# Nanobody design against a Desulfobacterales cytoplasmic protein

Target, a cytoplasmic protein from Desulfobacterales (possibly one domain of it): MTANNDQDDIVIIPHNKLKPETLQALIEDFVGREGSDYGKVKFSFEEKMQQVRRKLRSGRAMITFDQKSQTCNIVSENDPRVKAALNPGK

Starting nanobody, numbered sequentially along the chain: QVQLVESGGGLVQPGRSLRLSCAASGYNVLNYRTAWYRQAPGKQRELVASIILSEITKYADSVKGRFTISRDNGKNTVYLQMNSLKPEDTAVYYCNVGKNEYWGQGTQVTVSS

Predicted structure:
């Protein structure tokens, strides 16, 4: 048994490589599943969608594919697994 | 709970085409990897093609250039276009969503003179 056999579980999917309708559907699914707003301010579904779009455009969020679960998600650029995927040896 | 229904199989002559469909219901599977596998009698089930979202595809070497996987997000459906079919493509074709989590019932493809 090796200690590092599953360290490459996350793949980054460039958001600009997706068809617009696919990206829209992914963002809608993500926003529909995401939990409560922090800070007591409620955002509409459309506002949450725009926030996600802005984060993707700016690189503050990324689309990931988790090879263990075989699922995509949208996560922060600061997610430890995203950082590991971007800098695997360095 | 996701239910997967494959369709589009049949008996065809070599060199002909078939289009397989995998329709998912009960849950939107857009964020899952979707794949076509096939199993011929007496053989292990093997990956044929996979798609992540609508853009990222992978193919078995034996089908590259002949088969195309695609997704219709509006219909929650993944397709396998199979061109230039050969007798060795004869198998039951299965749709798979996620990591061994959801499987369809299979659709028979028979390529024979």
């Amino acid at each position: 048994m090796t200690a590092n056999n599953d360290q490459d579980d996350i793949v980054i999917i460039p958001h600009n490589k997706l068809k617009p309708e696919t990206l829209q559907a992914l963002i809608e699914d993500f926003v529909g599943r995401e939990g409560s707003d922090y800070g007591k301010v409620k955002f509409s579904f459309e506002e949450k969608m725009q926030q996600v779009r802005r984060k993707l455009r700016s690189g503050r969020a990324m689309i990931t594919f988790d090879q263990k679960s075989q699922t995509c998600n949208i996560v922060s650029e600061n997610d430890p697994r995203v950082k590991a995927a971007l800098n695997p040896g360095k | 709970q996701v239910q997967l229904v494959e369709s589009g199989g049949g008996l065809v002559q070599p060199g002909r085409s078939l289009r397989l469909s995998c329709a998912a219901s009960g849950y939107n599977v857009l964020n899952y990897r979707t794949a076509w596998y096939r199993q011929a009698p007496g053989k292990q089930r093997e990956l044929v093609a996979s798609i992540i979202l609508s853009e990222i595809t992978k193919y078995a070497d034996s089908v590259k250039g002949r088969f195309t996987i695609s997704r219709d997000n509006g219909k929650n459906t993944v397709y396998l276009q199979m061109n230039s079919l050969k007798p060795e493509d004869t198998a039951v074709y299965y749709c798979n969503v996620g990591k061994n989590e959801y499987w369809g019932q299979g659709t028979q493809v028979t390529v024979s003179s």

All structures and binding effects here come from computation, not measurement.

## 1. Binder positions 30, 31 and 98

For p.Leu30Phe/p.Asn31Tyr/p.Gly98Val, the prediction is a large loss of affinity against the starting design, which remains the running best. In the original CDR1, Leu30 rests on target Ala25 and Asn31 makes a backbone hydrogen bond with target Cys72, while CDR3 Gly98 grazes target Ser69 and Gln70. The variant has no reliable pose, so crowding by the larger side chains is only a guess.

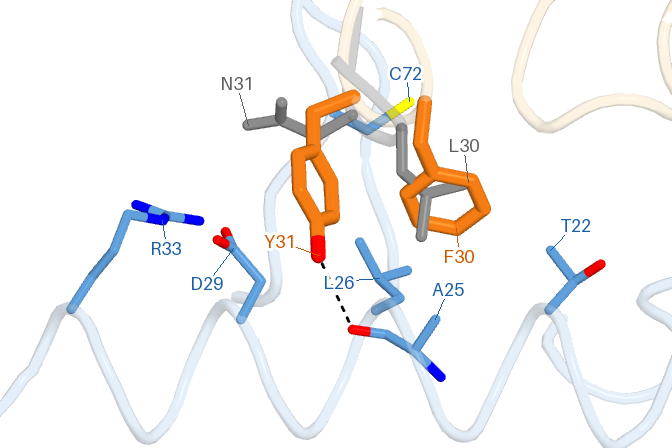
The p.Asn31Tyr/p.Leu30Phe mutations near target Ala25, Leu26 and Cys72, with old side chains gray, new ones orange and target residues blue. The close-ups each come from a single predicted structure, whose polar contacts are dashed; a bond that most other predictions lack is treated as absent in the text.

## 2. Binder positions 31 and 53

Basically, p.Asn31Ser/p.Leu53Phe pushes predicted binding below the running best. Leu53, in CDR2, normally sits in a hydrophobic patch formed by target Ile13, Leu18, Leu26 and Cys72. A rigid ring may fit there poorly, but serine also shortens the side chain beside target Cys72, and no dependable pose emerges to separate these effects.

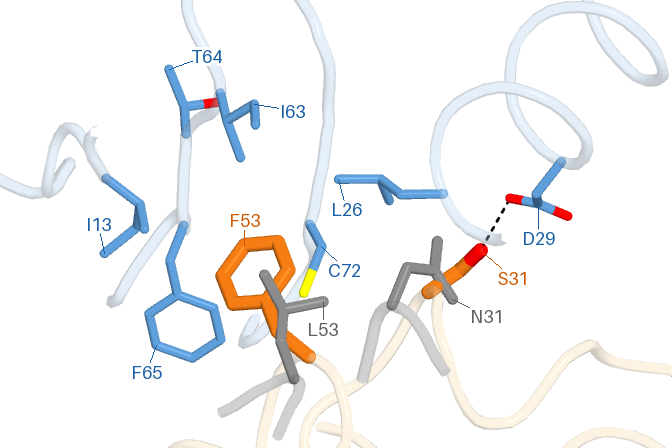
The p.Leu53Phe/p.Asn31Ser mutations near target Ile13, Leu26 and Cys72.

## 3. Binder positions 30 and 53

With p.Leu30Ile/p.Leu53Phe, predicted binding suffers, and the starting design stays. The mutations alter the contacts with target Ala25 and the hydrophobic patch, and the pose is again uncertain. Phe53 is shared with variant 2, making it the likelier cause.

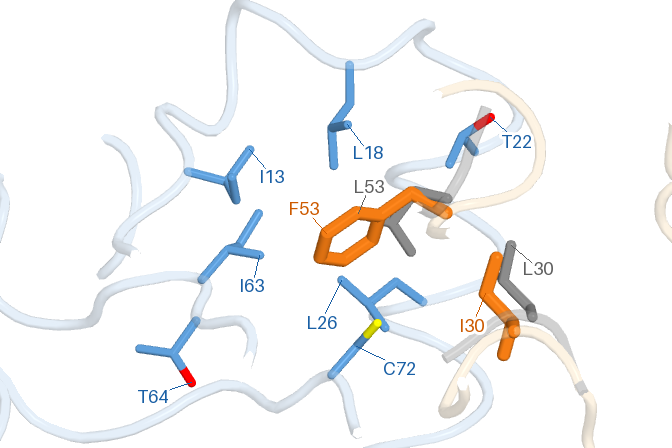
The p.Leu53Phe/p.Leu30Ile mutations near target Ile13, Leu18 and Leu26.

## 4. Binder positions 30 and 31

The p.Leu30Ile/p.Asn31Trp pair greatly enhances predicted affinity and becomes the running best. Ile30 reaches target Leu26 as well as Ala25. Trp31 keeps the backbone bond to target Cys72, lies against helix residues Leu26 and Phe30 and strand residues Cys72, Asn73 and Ile74, and hydrogen-bonds to target Asp29.

Tryptophan plausibly suits this site because its broad ring can bridge helix and strand while offering a polar NH. Binder Asn28 also gains a hydrogen bond to target Asp29, and framework Asn73 meets target Ala25. The contacts point to Trp31, although its effect is not isolated.

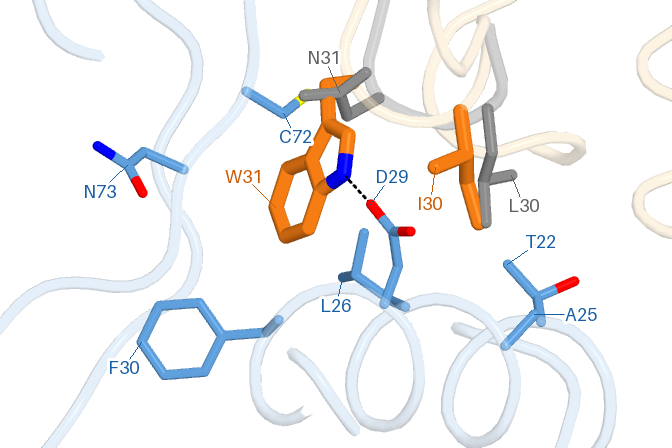
The p.Asn31Trp/p.Leu30Ile mutations near target Leu26, Asp29, Phe30 and Cys72.

## 5. Binder positions 32 and 33

The predicted outcome of p.Tyr32Leu/p.Arg33His is a large loss of affinity, so variant 4 stays. In that design's CDR1, Tyr32 covers target Thr71, while Arg33 lies along target Phe65 and Gln70 and hydrogen-bonds to Gln70, partly backbone to backbone. Shorter side chains may cover this strand surface less well, though there is no trustworthy pose to check.

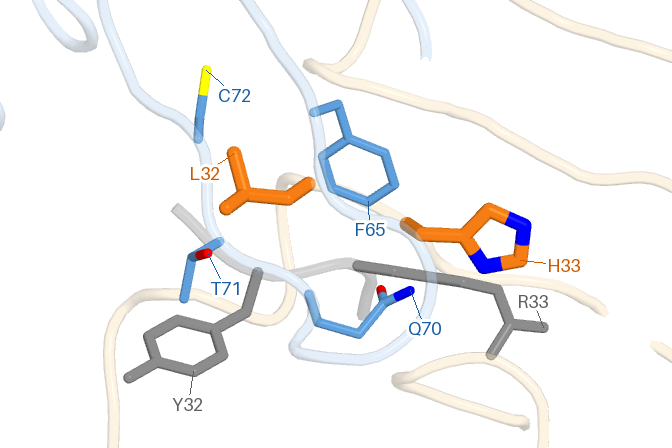
The p.Arg33His/p.Tyr32Leu mutations near target Phe65, Gln70 and Thr71.

## 6. Binder positions 29 and 33

In short, p.Val29Leu/p.Arg33Lys moves modelled binding upward, and both mutations enter the running best. Neither valine nor leucine at CDR1 position 29 touches the target consistently. Lys33, long and flexible like arginine, preserves the contacts with target Phe65 and Gln70, while binder Lys99 loses its contact with Gln70. These contacts do not explain the gain.

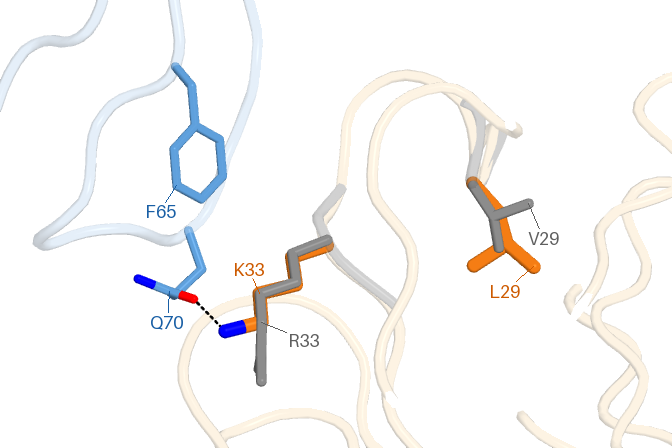
The p.Arg33Lys/p.Val29Leu variant near target Phe65 and Gln70.

## 7. Binder positions 30, 53 and 55

As for p.Ile30His/p.Leu53Phe/p.Glu55Arg, predicted binding suffers badly, and variant 6 stays. No convincing pose is found. Histidine brings polarity to the contact with target Ala25 and Leu26, and the suspect Phe53 returns. Arginine reverses the charge of CDR2 Glu55, which hydrogen-bonds to target Thr22 and the Lys19 backbone. Any of these could contribute.

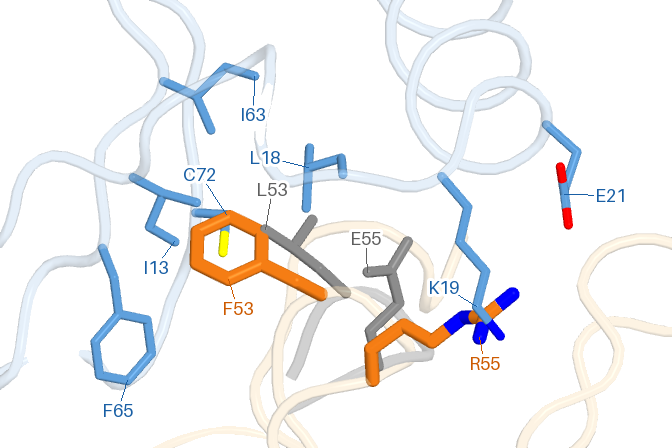
The p.Leu53Phe/p.Glu55Arg mutations, laid onto the earlier design's pose, near target Ile13, Leu18 and Lys19.

## 8. Binder positions 30, 53 and 56

The p.Ile30Pro/p.Leu53Arg/p.Ile56Asp combination sharply reduces predicted affinity and is dropped. Charges replace Leu53 in the hydrophobic patch and CDR2 Ile56 beside target Ile13, and burying charge is usually costly. Proline may also distort CDR1 near target Ala25. Without a reliable pose, these remain inferences.

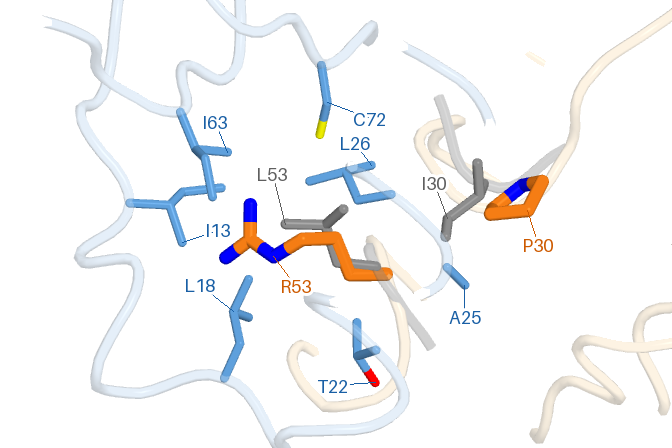
The p.Leu53Arg/p.Ile30Pro mutations, laid onto the earlier design's pose, near target Ile13, Ala25 and Leu26.

## 9. Binder positions 34, 55 and 58

For p.Thr34Val/p.Glu55Met/p.Lys58Asn, the prediction is a gain of affinity, making this the running best. Binder positions 34 (CDR1) and 58 (CDR2) have no lasting target contact before or after. Met55 gives up the glutamate's hydrogen bonds and lies against target Ile13 and Leu18, while neighboring binder Ser54 takes up bonding to the target Lys19 backbone. Trp31 also packs against target Asp29.

The binder may benefit from covering more hydrophobic surface while retaining a polar anchor, but the credit cannot be divided among the mutations.

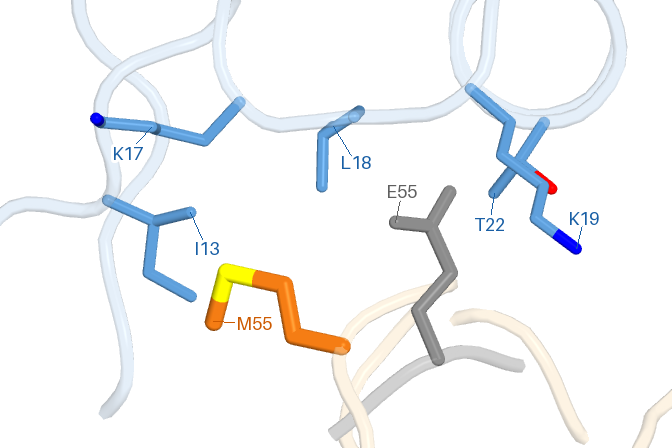
The p.Glu55Met mutation near target Ile13, Leu18 and Lys19.

## 10. Binder positions 32 and 54

Basically, p.Tyr32Asn/p.Ser54Gly drives predicted binding far below variant 9, which stays. Asn32 only brushes target Gln70 and Thr71, where tyrosine lay against Thr71. Gly54 loses the serine's hydrogen bond to target Lys19 and its packing with Lys19 and Thr22. Both smaller residues probably leave useful surface uncovered.

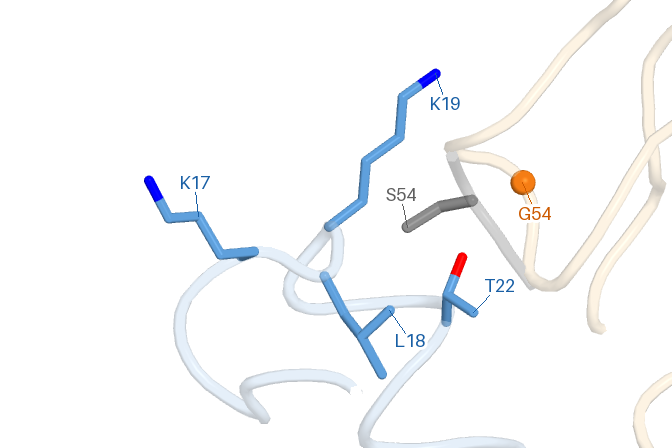
The p.Ser54Gly mutation near target Lys19 and Thr22.

## 11. Binder positions 28 and 54

With p.Asn28Pro/p.Ser54Thr, modelled binding suffers greatly, and the variant is set aside. Pro28, in CDR1, still touches target Asp29 but cannot donate a hydrogen bond. Thr54 stays against target Lys19 and Thr22 yet loses the bond to the Lys19 backbone, and binder Met55 leaves target Leu18. The extra methyl group may shift CDR2, although either lost bond could matter.

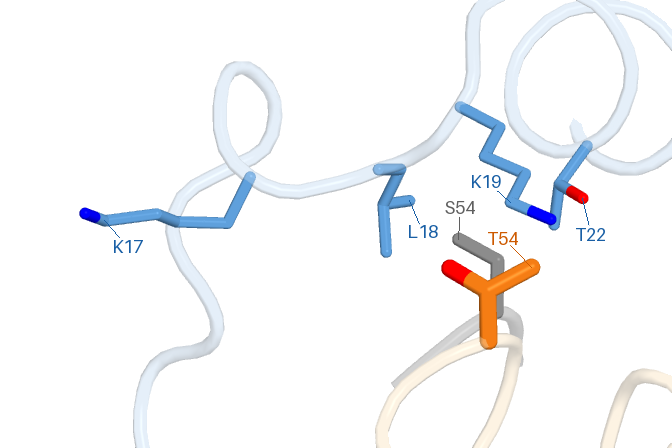
The p.Ser54Thr mutation near target Leu18, Lys19 and Thr22.

## 12. Binder positions 32, 54 and 98

The p.Tyr32Glu/p.Ser54Arg/p.Gly98Leu combination strongly reduces predicted affinity and is not kept. Glutamate removes the ring over target Thr71, arginine puts a long positive side chain beside target Lys19, and leucine adds bulk near target Ser69 and Gln70. Repulsion or crowding is plausible, but the pose is too uncertain to tell.

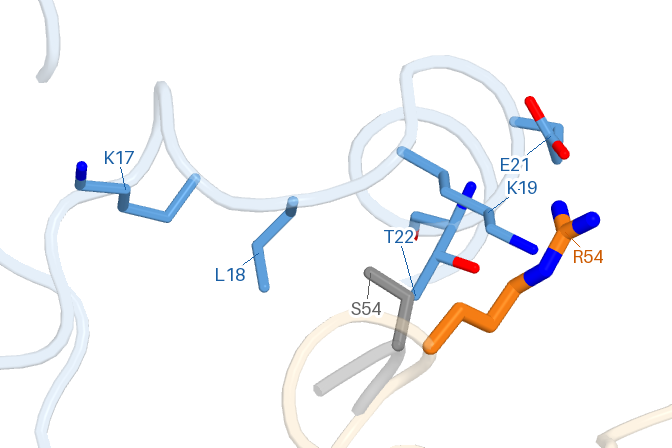
The p.Ser54Arg mutation, laid onto the earlier design's pose, near target Lys19, Glu21 and Thr22.

## 13. Binder positions 52 and 53

The predicted outcome of p.Ile52Tyr/p.Leu53Ile is a large loss of affinity, leaving variant 9 in place. Tyr52, in CDR2, contacts target Phe65 as isoleucine did. Ile53 retains target Leu18, Thr22 and Cys72 but no longer reaches Ile13 or Leu26. Binder Met55 also loses target Leu18, and binder Asn73 loses a hydrogen bond to target Thr22. Isoleucine branches nearer the backbone than leucine and may fill the patch less well, though Tyr52 could also displace the loop.

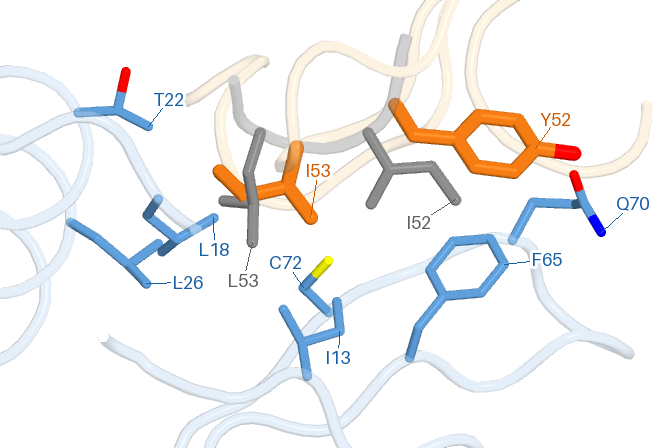
The p.Leu53Ile/p.Ile52Tyr mutations near target Ile13, Leu26 and Phe65.

## 14. Binder positions 33 and 53

In short, p.Lys33Ile/p.Leu53Ile sends predicted binding steeply downward and is discarded. Ile33 lacks the long chain that lysine lays along target Phe65 and Gln70. The variant has no dependable pose, but a second loss with Ile53 suggests that hydrophobicity alone is not enough there.

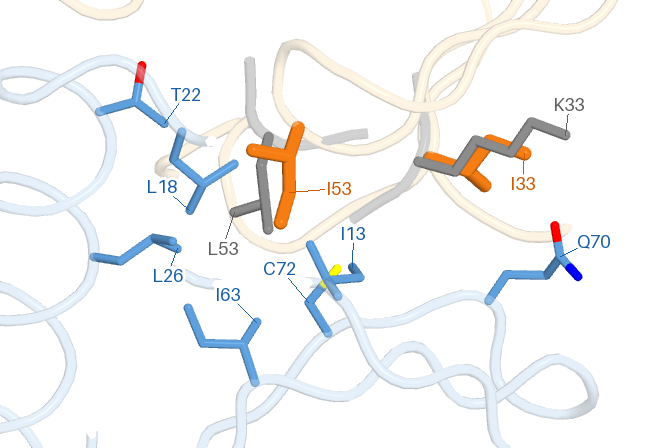
The p.Leu53Ile/p.Lys33Ile mutations near target Ile13, Leu26 and Gln70.

## 15. Binder positions 31 and 55

As for p.Trp31Leu/p.Met55Glu, computed binding suffers heavily, and variant 9 stays. Leu31 keeps the backbone bond to target Cys72 and touches Asp29, but loses the ring's broad packing and its hydrogen bond to Asp29. Binder Ile30 also leaves target Ala25 and Leu26. Glu55 drops target Ile13 and regains the Lys19 backbone bond, while binder Ser54 switches to target Thr22. Since earlier running bests carry Glu55, losing tryptophan is probably the larger cause.

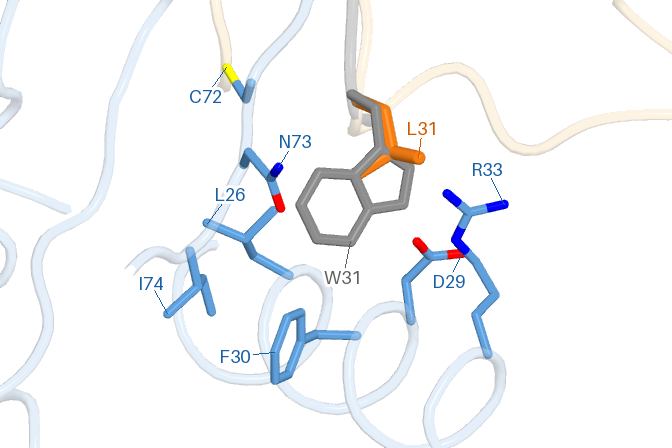
The p.Trp31Leu mutation near target Leu26, Asp29, Phe30 and Ile74.

## 16. Binder positions 33 and 99

The p.Lys33Arg/p.Lys99Gly pair is roughly neutral for predicted affinity, so the running best is unchanged. Arg33 keeps the contacts with target Phe65 and Gln70 and adds a hydrogen bond to Gln70. Gly99, in CDR3, loses the lysine's packing and backbone bond with target Ser69 and only skims Gln70. The effects may cancel, or both may be small.

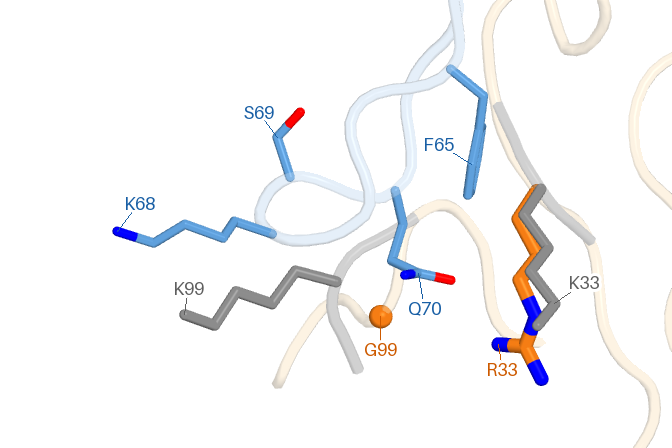
The p.Lys33Arg/p.Lys99Gly mutations near target Phe65, Ser69 and Gln70.

## What the predictions favor

Variant 9 is the overall best, with a confidently modelled interface and far better predicted binding than the start. It carries p.Val29Leu/p.Leu30Ile/p.Asn31Trp/p.Arg33Lys/p.Thr34Val/p.Glu55Met/p.Lys58Asn.

Final sequence: QVQLVESGGGLVQPGRSLRLSCAASGYNLIWYKVAWYRQAPGKQRELVASIILSMITNYADSVKGRFTISRDNGKNTVYLQMNSLKPEDTAVYYCNVGKNEYWGQGTQVTVSS

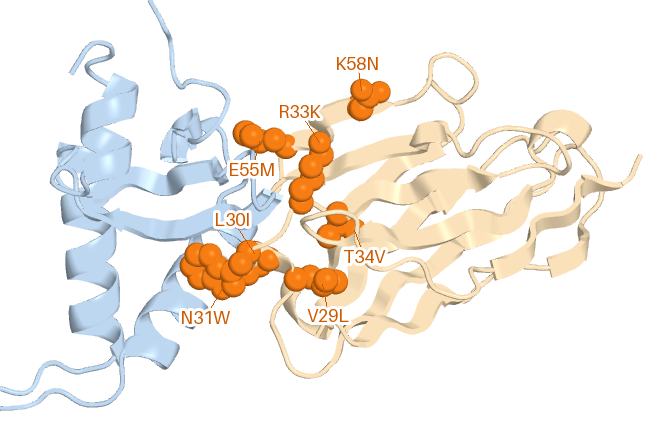
The final complex, with the target pale blue, the binder pale orange and side chains that differ from the start as orange spheres.

CDR1 and CDR2 carry most of the interface. In CDR1, the predictions favor tryptophan at 31 between the target's helix and strand, aliphatic Ile30 against target Ala25 and Leu26, and a hydrogen-bond donor at 28 for target Asp29. They also favor Tyr32 over target Thr71, and lysine or arginine at 33 along target Phe65 and Gln70, with the binder's backbone bonded to target Gln70 and Cys72.

In CDR2, they favor leucine at 53 in the hydrophobic patch, a small serine at 54 bonding to the target Lys19 backbone, and nonpolar Ile52 and Met55 against target Phe65 and the Ile13–Leu18 surface, respectively.

Variants that replace binder Tyr32, Leu53 or Ser54, shrink Trp31, enlarge Gly98 or put proline in CDR1 all fare worse in the predictions. Those changes are best avoided, with the caution that each is tested only alongside other mutations.